Student: The site I want to bind is mostly greasy but not uniformly so. Its helices offer small nonpolar side chains such as A19, V20, A23, A27 and A30, along with L24 and V31. Strand residues A8, I10 and M54 add more nonpolar surface, while Y40, E56, E34, H16, D22 and W67 bring polar groups, charge or an aromatic ring. A binder has to cover the grease without stranding those polar groups. The target is a putative quinol monooxygenase from Burkholderia vietnamiensis, and the binder is a nanobody.
Target sequence: MSKQYVVATITADPRHVAAVEDALLSAVPAVRNEDGCEQYELHRHRDASHRFTMIERWRDEHALRAWRSAGIPDASACARR
Starting nanobody: QVQLVESGGGLVQAGGSLRLSCAASGRIYGIIEMGWFRQAPGKERESVAAIRSGGGSTHYADSVKGRFTISRDNSKNTVYLQMNSLKPEDTAVYYCAAHAIEFTEDYTPRSYWGQGTQVTVSS

Structure prediction before any mutation:
Amino acid sequence: MSKQYVVATITADPRHVAAVEDALLSAVPAVRNEDGCEQYELHRHRDASHRFTMIERWRDEHALRAWRSAGIPDASACARR
Amino acid sequence: QVQLVESGGGLVQAGGSLRLSCAASGRIYGIIEMGWFRQAPGKERESVAAIRSGGGSTHYADSVKGRFTISRDNSKNTVYLQMNSLKPEDTAVYYCAAHAIEFTEDYTPRSYWGQGTQVTVSS
């Protein structure tokens, strides 16, 4: 099984950029604690302020699939590690 | 998929109070905004109240300001509408709505709607 690399671009409605960014950032700590998550970084584009890129690395395909099927823990789940 | 489930509707006398709840369930990455709309018979659906993620900013229709309060519990993806000093003109079906990111292969925000809950205010 090989590592899984993901690069995902998110384009926000310009009227909701701050709220979209807050929602994405608030999940980052919880996702970083998921089994098999090795990298999870949100990047904002300097020249397109309504665009973001999520850069991810997962231990294997099983870990990535399990995460995508499970849903995101709430913000308080980070404290349970 | 993402589901919104309203509860707390019913019949109440004018001047009374009700508290509506809306729970979002399913594969939710994050909620950008949640709120309440209402539709009375023969009228267009109108925005009642909304609350944004992050800073928690709120918005209210002029007709409900001072009487209704929207709040949320992020740990349960749940939003509440406390409705005080109810009037017969508040009678409507109340719909929960969310602008949210579902857990898919992309992070595209989408809108979701509940089934609605009836609020009837008698004089």
């Amino acid at each position: 099984m090989s590592k899984q690399y993901v690069v995902a671009t998110i384009t926000a409605d310009p009227r909701h950029v701050a709220a979209v960014e807050d929602a994405l950032l608030s999940a980052v700590p919880a996702v970083r604690n998921e089994d098999g998550c090795e990298q999870y970084e949100l990047h904002r584009h300097r020249d397109a302020s309504h665009r973001f890129t999520m850069i991810e690395r997962w231990r294997d395909e099983h870990a990535l699939r399990a995460w995508r099927s499970a849903g995101i823990p709430d913000a308080s789940a980070c404290a349970r590690r | 998929q993402v589901q919104l489930v309203e509860s707390g509707g019913g019949l109440v006398q004018a001047g009374g109070s009700l508290r509506l709840s809306c729970a979002a369930s399913g594969r939710i990455y994050g909620i950008i905004e949640m709120g309440w709309f209402r539709q009375a018979p023969g009228k267009e659906r109108e925005s009642v109240a909304a609350i944004r993620s992050g800073g928690g900013s709120t918005h209210y229709a002029d007709s409900v300001k001072g009487r209704f309060t929207i709040s949320r519990d992020n740990s349960k993806n749940t939003v509440y509408l406390q409705m005080n000093s109810l009037k017969p003109e508040d009678t409507a079906v109340y719909y929960c709505a969310a602008h949210a990111i579902e857990f898919t292969e992309d992070y595209t925000p989408r809108s979701y709607w509940g089934q609605g809950t009836q609020v009837t205010v008698s004089s």

Tutor: Two things first. The poses and the binding outcomes alike are what a structure prediction model expects, not measurements, and real binding may differ. Also, I number residues straight along each chain, not by an antibody scheme. The starting nanobody has no pose the model trusts, so early on there is little contact detail to reason from. Each design is compared with the parent sequence, meaning the best one so far.

Student: Let's start in CDR3. Quick sanity check on H99I: gain, loss, or wash?

Tutor: A wash, by prediction. The swap trades a polar, ring-bearing histidine for a purely nonpolar isoleucine, but neither version is placed reliably against the target. The contacts therefore can't say why the two come out even. The parent sequence keeps H99.

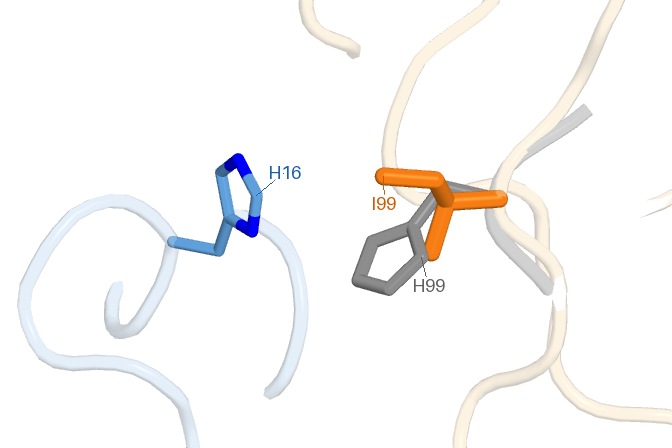
Close-up of H99I, with the old side chain gray, the new one orange and target residue H16 blue. Here and below, any dashes link polar atoms that lie close in one sampled model; the discussion ignores those that don't recur across predictions.

Student: Now CDR1. Does R27W help or hurt?

Tutor: It hurts, according to the model. A positive charge gives way to a large, mostly nonpolar aromatic ring. There is still no trustworthy pose before or after, so any reason would be a guess at this stage. R27 stays, and it is worth watching once a pose appears.

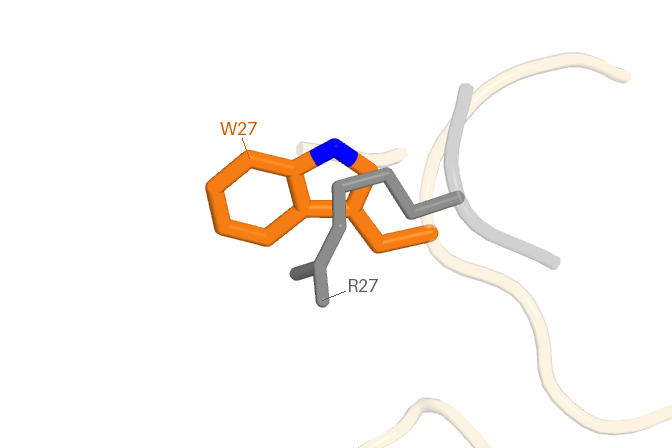
Close-up of R27W, with the old binder laid onto the new pose and no target residue near enough to be drawn.

Student: Back to CDR3. Would I101L hurt how this binder sticks to the target?

Tutor: No, it should help, actually: predicted binding improves by a plain margin. I101 has no reliable placement, whereas L101 is modelled against the target's L24. Both side chains are nonpolar and equal in size, so the difference probably lies in shape, with leucine's branching suiting this greasy spot better. I101L is carried forward into the parent sequence.

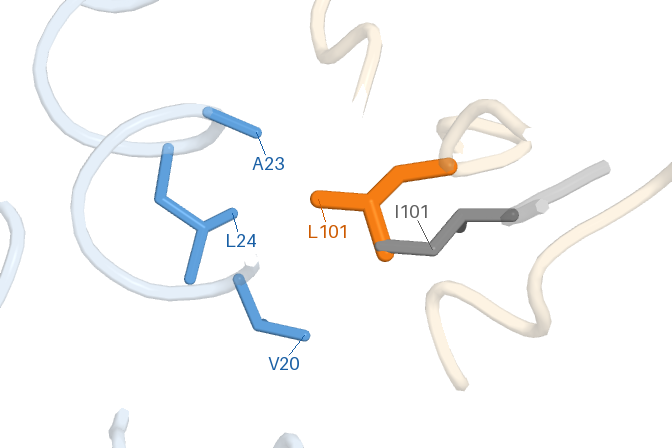
Close-up of I101L beside target residues V20, A23 and L24.

Student: Further along CDR3 is a tyrosine. Would you please tell me where the Y107N variant stands relative to the parent sequence in terms of binding the target?

Tutor: Far behind it, in the model's estimate. In the parent sequence, Y107 lies against the target's A8, I10, L24 and M54 and also hydrogen-bonds to Y40 and E56. With N107 the model no longer finds a reliable pose. Asparagine is polar but small and has no ring, so it likely can't replace the nonpolar half of tyrosine's job. Y107 stays.

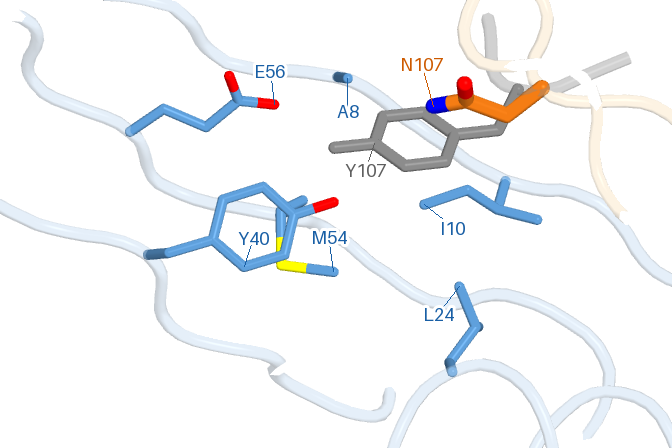
Close-up of Y107N with target residues A8, I10, L24, Y40, M54 and E56.

Student: I32 sits in CDR1. What's the verdict on I32L?

Tutor: Neutral. Predicted binding is about unchanged. I32 rests on the target's A19 and V20, and L32 does the same, which is plausible for two nonpolar side chains of equal size. Elsewhere, the binder's Y29 loses its contact with V31 and its hydrogen bond to E34, F103 leaves Y40, and E105 reaches R68. Those shifts seem to cancel out. The parent sequence keeps I32.

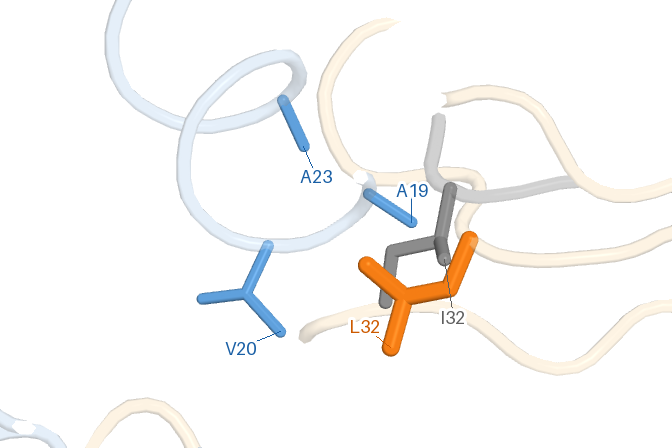
Close-up of I32L with target residues A19, V20 and A23.

Student: Glutamine is longer than asparagine. Assuming the Y107Q variant were built, would it beat the parent sequence at binding the target?

Tutor: Probably not; it is predicted to fall far short. Again the reliable pose disappears, and with it the tyrosine's packing on A8, I10, L24 and M54 and its hydrogen bonds to Y40 and E56. The extra length doesn't rescue the design. Since both amides fail, the likely shortfall is the aromatic ring, which neither one has. Y107 remains.

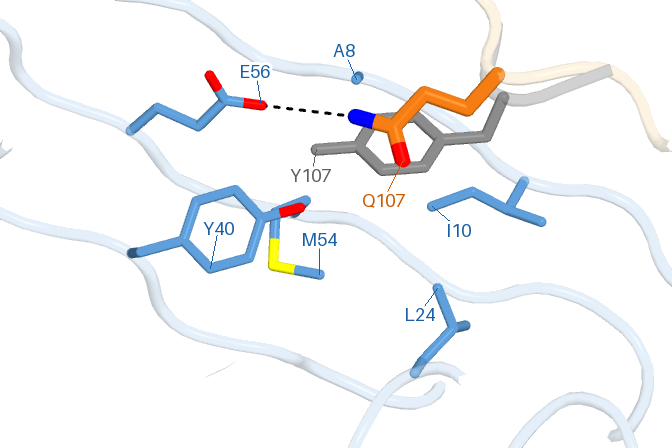
Close-up of Y107Q with target residues A8, I10, L24, Y40, M54 and E56.

Student: Next is a CDR1 tyrosine. Quick sanity check on Y29R: gain, loss, or wash?

Tutor: A predicted wash, which is surprising. Y29 packs against the target's A27, A30, V31 and W67 and hydrogen-bonds to E34. R29 keeps only W67. So much lost contact would suggest a penalty, yet none is predicted, and the contacts don't explain why. Y29 stays in the parent sequence.

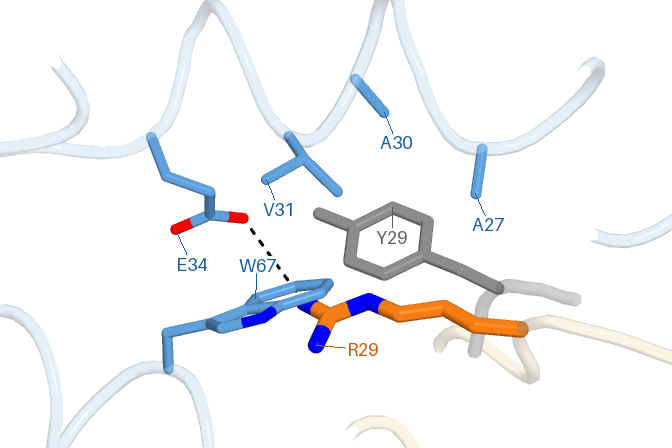
Close-up of Y29R with target residues A27, A30, V31, E34 and W67.

Student: And I31L, also in CDR1: does it help or hurt?

Tutor: Neither, as far as the model can tell. I31 only grazes the target's A23, and L31 only grazes A19 and A23, so a swap between similar nonpolar side chains has little to act on. There are side effects: the binder's R27 loses a salt bridge with E34, and I32 loses A19. Even so, predicted binding holds level. I31 stays.

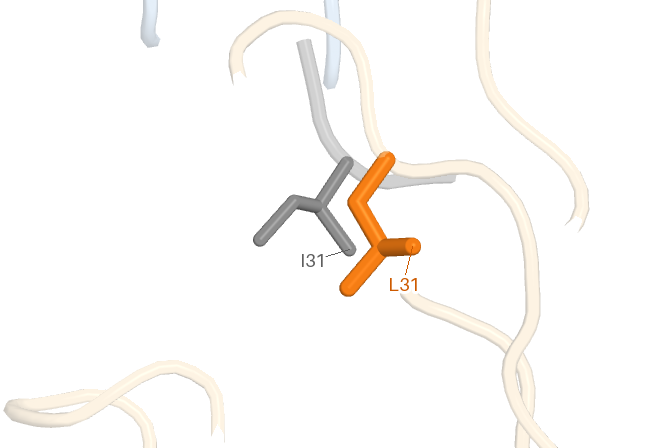
Close-up of I31L, with no target residue near enough to be drawn.

Student: I28 is in CDR1 too, between R27 and Y29. Would I28T hurt how this binder sticks to the target?

Tutor: No, it should help, actually, and by a large predicted margin. Neither I28 nor T28 has a lasting contact with the target, so the benefit must be indirect. Around the swap, R27 gives up its salt bridge with E34 and hydrogen-bonds to the backbone of W67, Y29 gains a hydrogen bond to W67, and L101 adds A23. F103 loses Y40, and Y112 loses P73. One possible reason is that a smaller, more polar side chain lets the loop settle differently, but that is an inference. I28T joins I101L in the parent sequence.

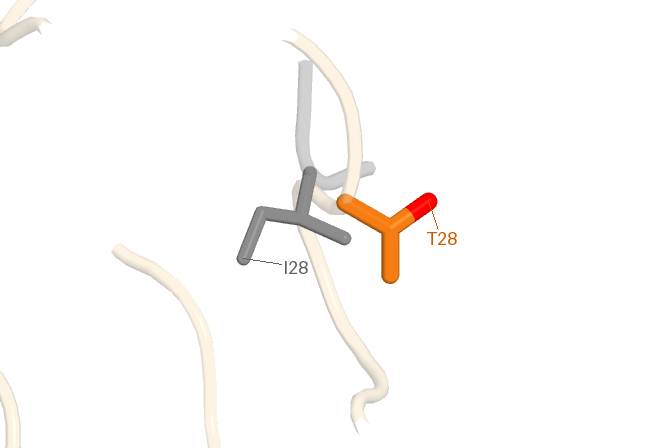
Close-up of I28T, with no target residue near enough to be drawn.

Student: With that parent sequence, I'd like to try a bigger aromatic at position 29. Would you please tell me where the Y29W variant stands relative to it in terms of binding the target?

Tutor: Behind it, by a plain predicted margin. Y29 packs on the target's A27, A30 and V31 and hydrogen-bonds to both E34 and W67. W29 still covers A27 and A30 and adds S26 and W67, but it loses V31 and both hydrogen bonds. Losing the tyrosine's hydroxyl may be the cost. I hold that loosely, because Y29R also lost the bond to E34 and came out level, although in the earlier parent sequence. Y29 stays.

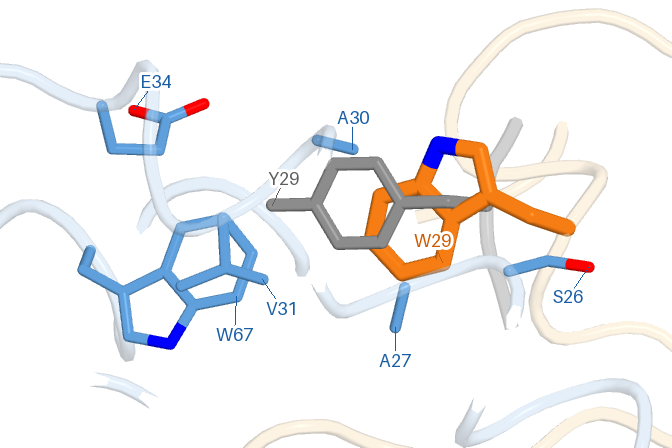
Close-up of Y29W with target residues S26, A27, A30, V31, E34 and W67.

Student: F103 is the CDR3 phenylalanine. What's the verdict on F103S?

Tutor: Unfavourable, with much weaker predicted binding. F103 packs on the target's A27 and W67. S103 still touches W67 and even hydrogen-bonds to the backbone of W67 and G71, but it loses A27. Elsewhere, L101 loses A23, and Y29 trades its hydrogen bond to W67 for packing. The new polar contacts evidently don't compensate, probably because serine is too small to replace a nonpolar ring. F103 stays.

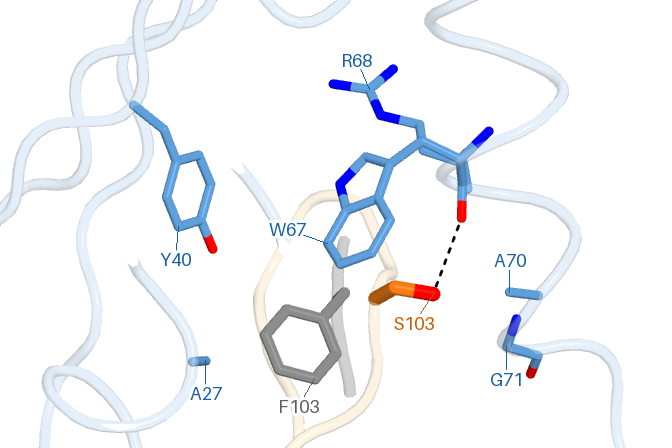
Close-up of F103S with target residues A27, Y40, W67, R68, A70 and G71.

Student: I32L came out level before I28T was in place. Assuming the I32L variant were built on the current parent sequence, would it beat it at binding the target?

Tutor: Probably not; this time it is predicted to fall far short. L32 still packs on A19 and V20, just as I32 does, so its own contacts don't reveal the problem. The whole pose shifts, however. Y29 loses its hydrogen bond to E34, R52 loses A19, L101 loses A23, and R27 goes back to a salt bridge with E34. The lesson is that a swap's effect can depend on the sequence around it. I32 stays.

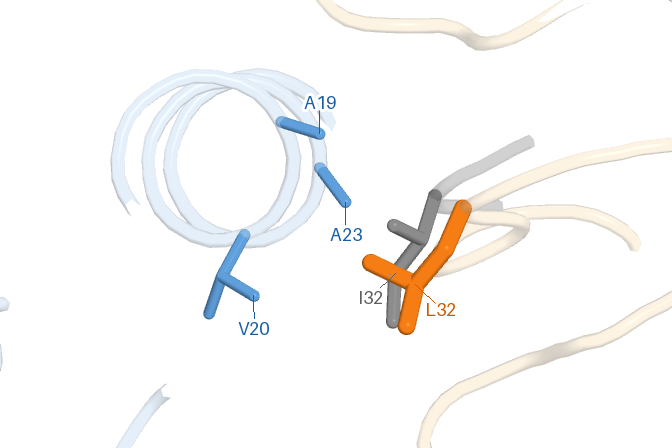
Close-up of I32L, made in the parent sequence carrying I28T, with target residues A19, V20 and A23.

Student: Let's move to CDR2. Quick sanity check on R52E, a full charge reversal: gain, loss, or wash?

Tutor: A wash, the model predicts. R52 hydrogen-bonds to the target's H16 and packs on H16 and A19. E52 keeps only A19. Since dropping the H16 contacts costs nothing noticeable, they probably contribute little to the predicted binding. R52 stays, though nothing here shows that it is needed.

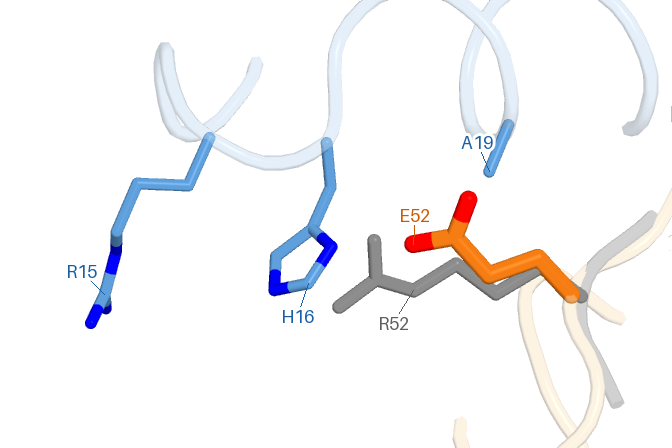
Close-up of R52E with target residues R15, H16 and A19.

Student: G54 in CDR2 has no side chain to speak of. Does G54L help or hurt?

Tutor: Neither; predicted binding is about the same. G54 just grazes the target's D22, while L54 packs on A18 and D22. In addition, Q1 gains a hydrogen bond to the backbone of R68. Against that, I32 loses both A19 and V20, and R52 loses its packing on H16. New contact in one place seems to be paid for in another. G54 stays.

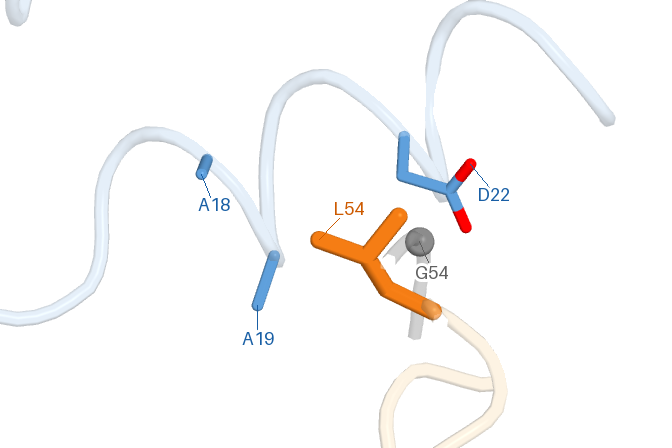
Close-up of G54L with target residues A18, A19 and D22.

Student: D22 is negatively charged, so a positive partner sounds sensible. Would G54R hurt how this binder sticks to the target?

Tutor: Yes, it's predicted to hurt, and badly. The expected salt bridge with D22 does form, and R54 also packs on A18, A19 and D22. Q1 and Q3 gain hydrogen bonds to the target's backbone, at R68 and G71, and R27 pairs with E34. On the other side, Y29 loses its hydrogen bond to E34 and I32 loses V20. Those two losses look modest beside the gains, so the contacts don't really account for the size of the drop. G54 stays.

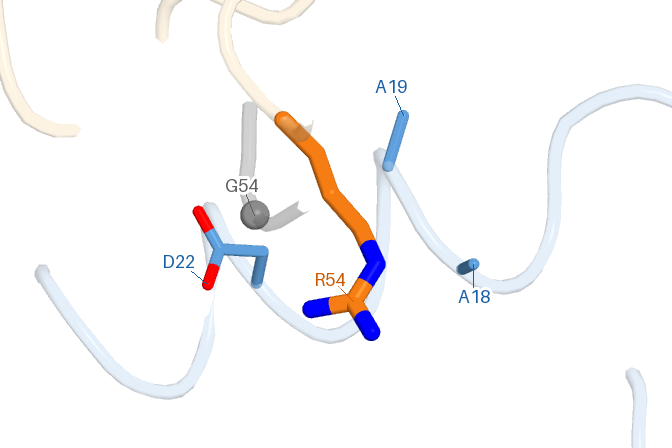
Close-up of G54R with target residues A18, A19 and D22.

Student: We can now revisit R27 with a pose to look at. Would you please tell me where the R27I variant stands relative to the parent sequence in terms of binding the target?

Tutor: Far behind, by prediction. R27 hydrogen-bonds to the backbone of the target's W67. I27 can't form that bond with its nonpolar side chain, and it finds no lasting contact of its own. R52 also loses A19, while V2 picks up P73. The lost hydrogen bond is the likeliest reason. R27 stays.

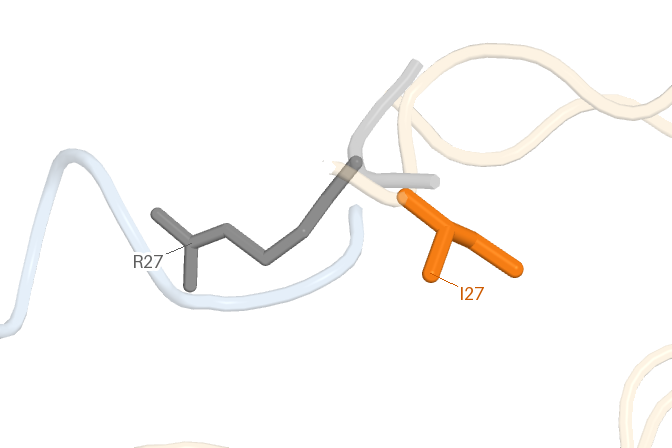
Close-up of R27I, with the old binder laid onto the new pose and no target residue near enough to be drawn.

Student: Then a polar replacement may be fairer. What's the verdict on R27E?

Tutor: Unfavourable, with far weaker predicted binding. E27 loses the hydrogen bond to the W67 backbone and merely brushes G71. The pose shifts, and Y29 loses V31 and its hydrogen bonds to E34 and W67, gaining only S26. Being polar isn't enough here. A negative charge in a region that includes the target's E34 is probably unwelcome. R27 stays.

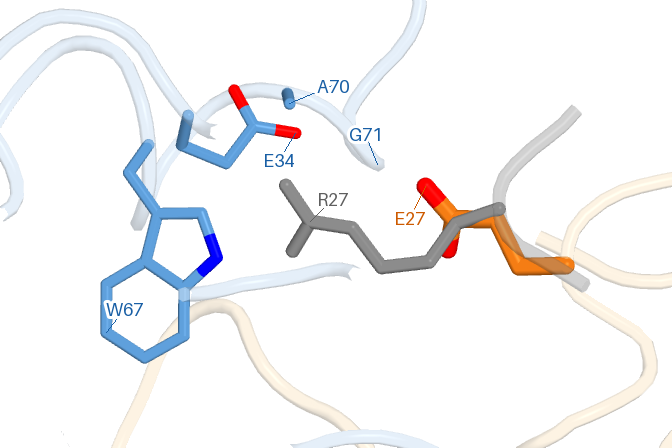
Close-up of R27E with target residues E34, W67, A70 and G71.

Student: So which design comes out on top?

Tutor: The parent sequence as it now stands, which is the starting nanobody plus I28T+I101L. It is predicted to bind far better than the start, and the model has moderate confidence in its interface.
Best design: QVQLVESGGGLVQAGGSLRLSCAASGRTYGIIEMGWFRQAPGKERESVAAIRSGGGSTHYADSVKGRFTISRDNSKNTVYLQMNSLKPEDTAVYYCAAHALEFTEDYTPRSYWGQGTQVTVSS

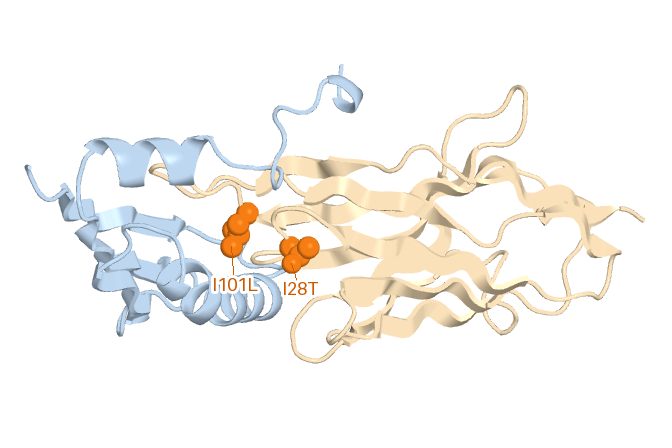
The whole final complex, with the target pale blue, the binder pale orange and the side chains that differ from the start shown as orange spheres.

Student: What does this target want from a binder, then?

Tutor: The predictions favor an aromatic ring with a hydroxyl at position 107, where tyrosine covers A8, I10, L24 and M54 while bonding to Y40 and E56. Small amides fail there. Position 103 favors a large nonpolar ring against A27 and W67, and serine is a poor substitute. Position 101 favors leucine over isoleucine, near A23 and L24.

In CDR1, keep arginine at 27: tryptophan, isoleucine and glutamate all do worse, though the tryptophan was tried before there was a pose to explain it. Threonine at 28 helps without touching the target. Tyrosine at 29 is the safe choice, since tryptophan is worse, but arginine's level result leaves its importance in doubt. Isoleucine at 32 suits A19 and V20, and leucine there is harmless in one parent sequence and costly in the other.

CDR2 looks less decisive. Position 52 tolerates even a charge reversal, and position 54 gains nothing from leucine. Avoid arginine at 54, despite the tempting D22. More broadly, avoid giving up a well-placed ring for a small polar group, and don't assume that an added contact means stronger predicted binding.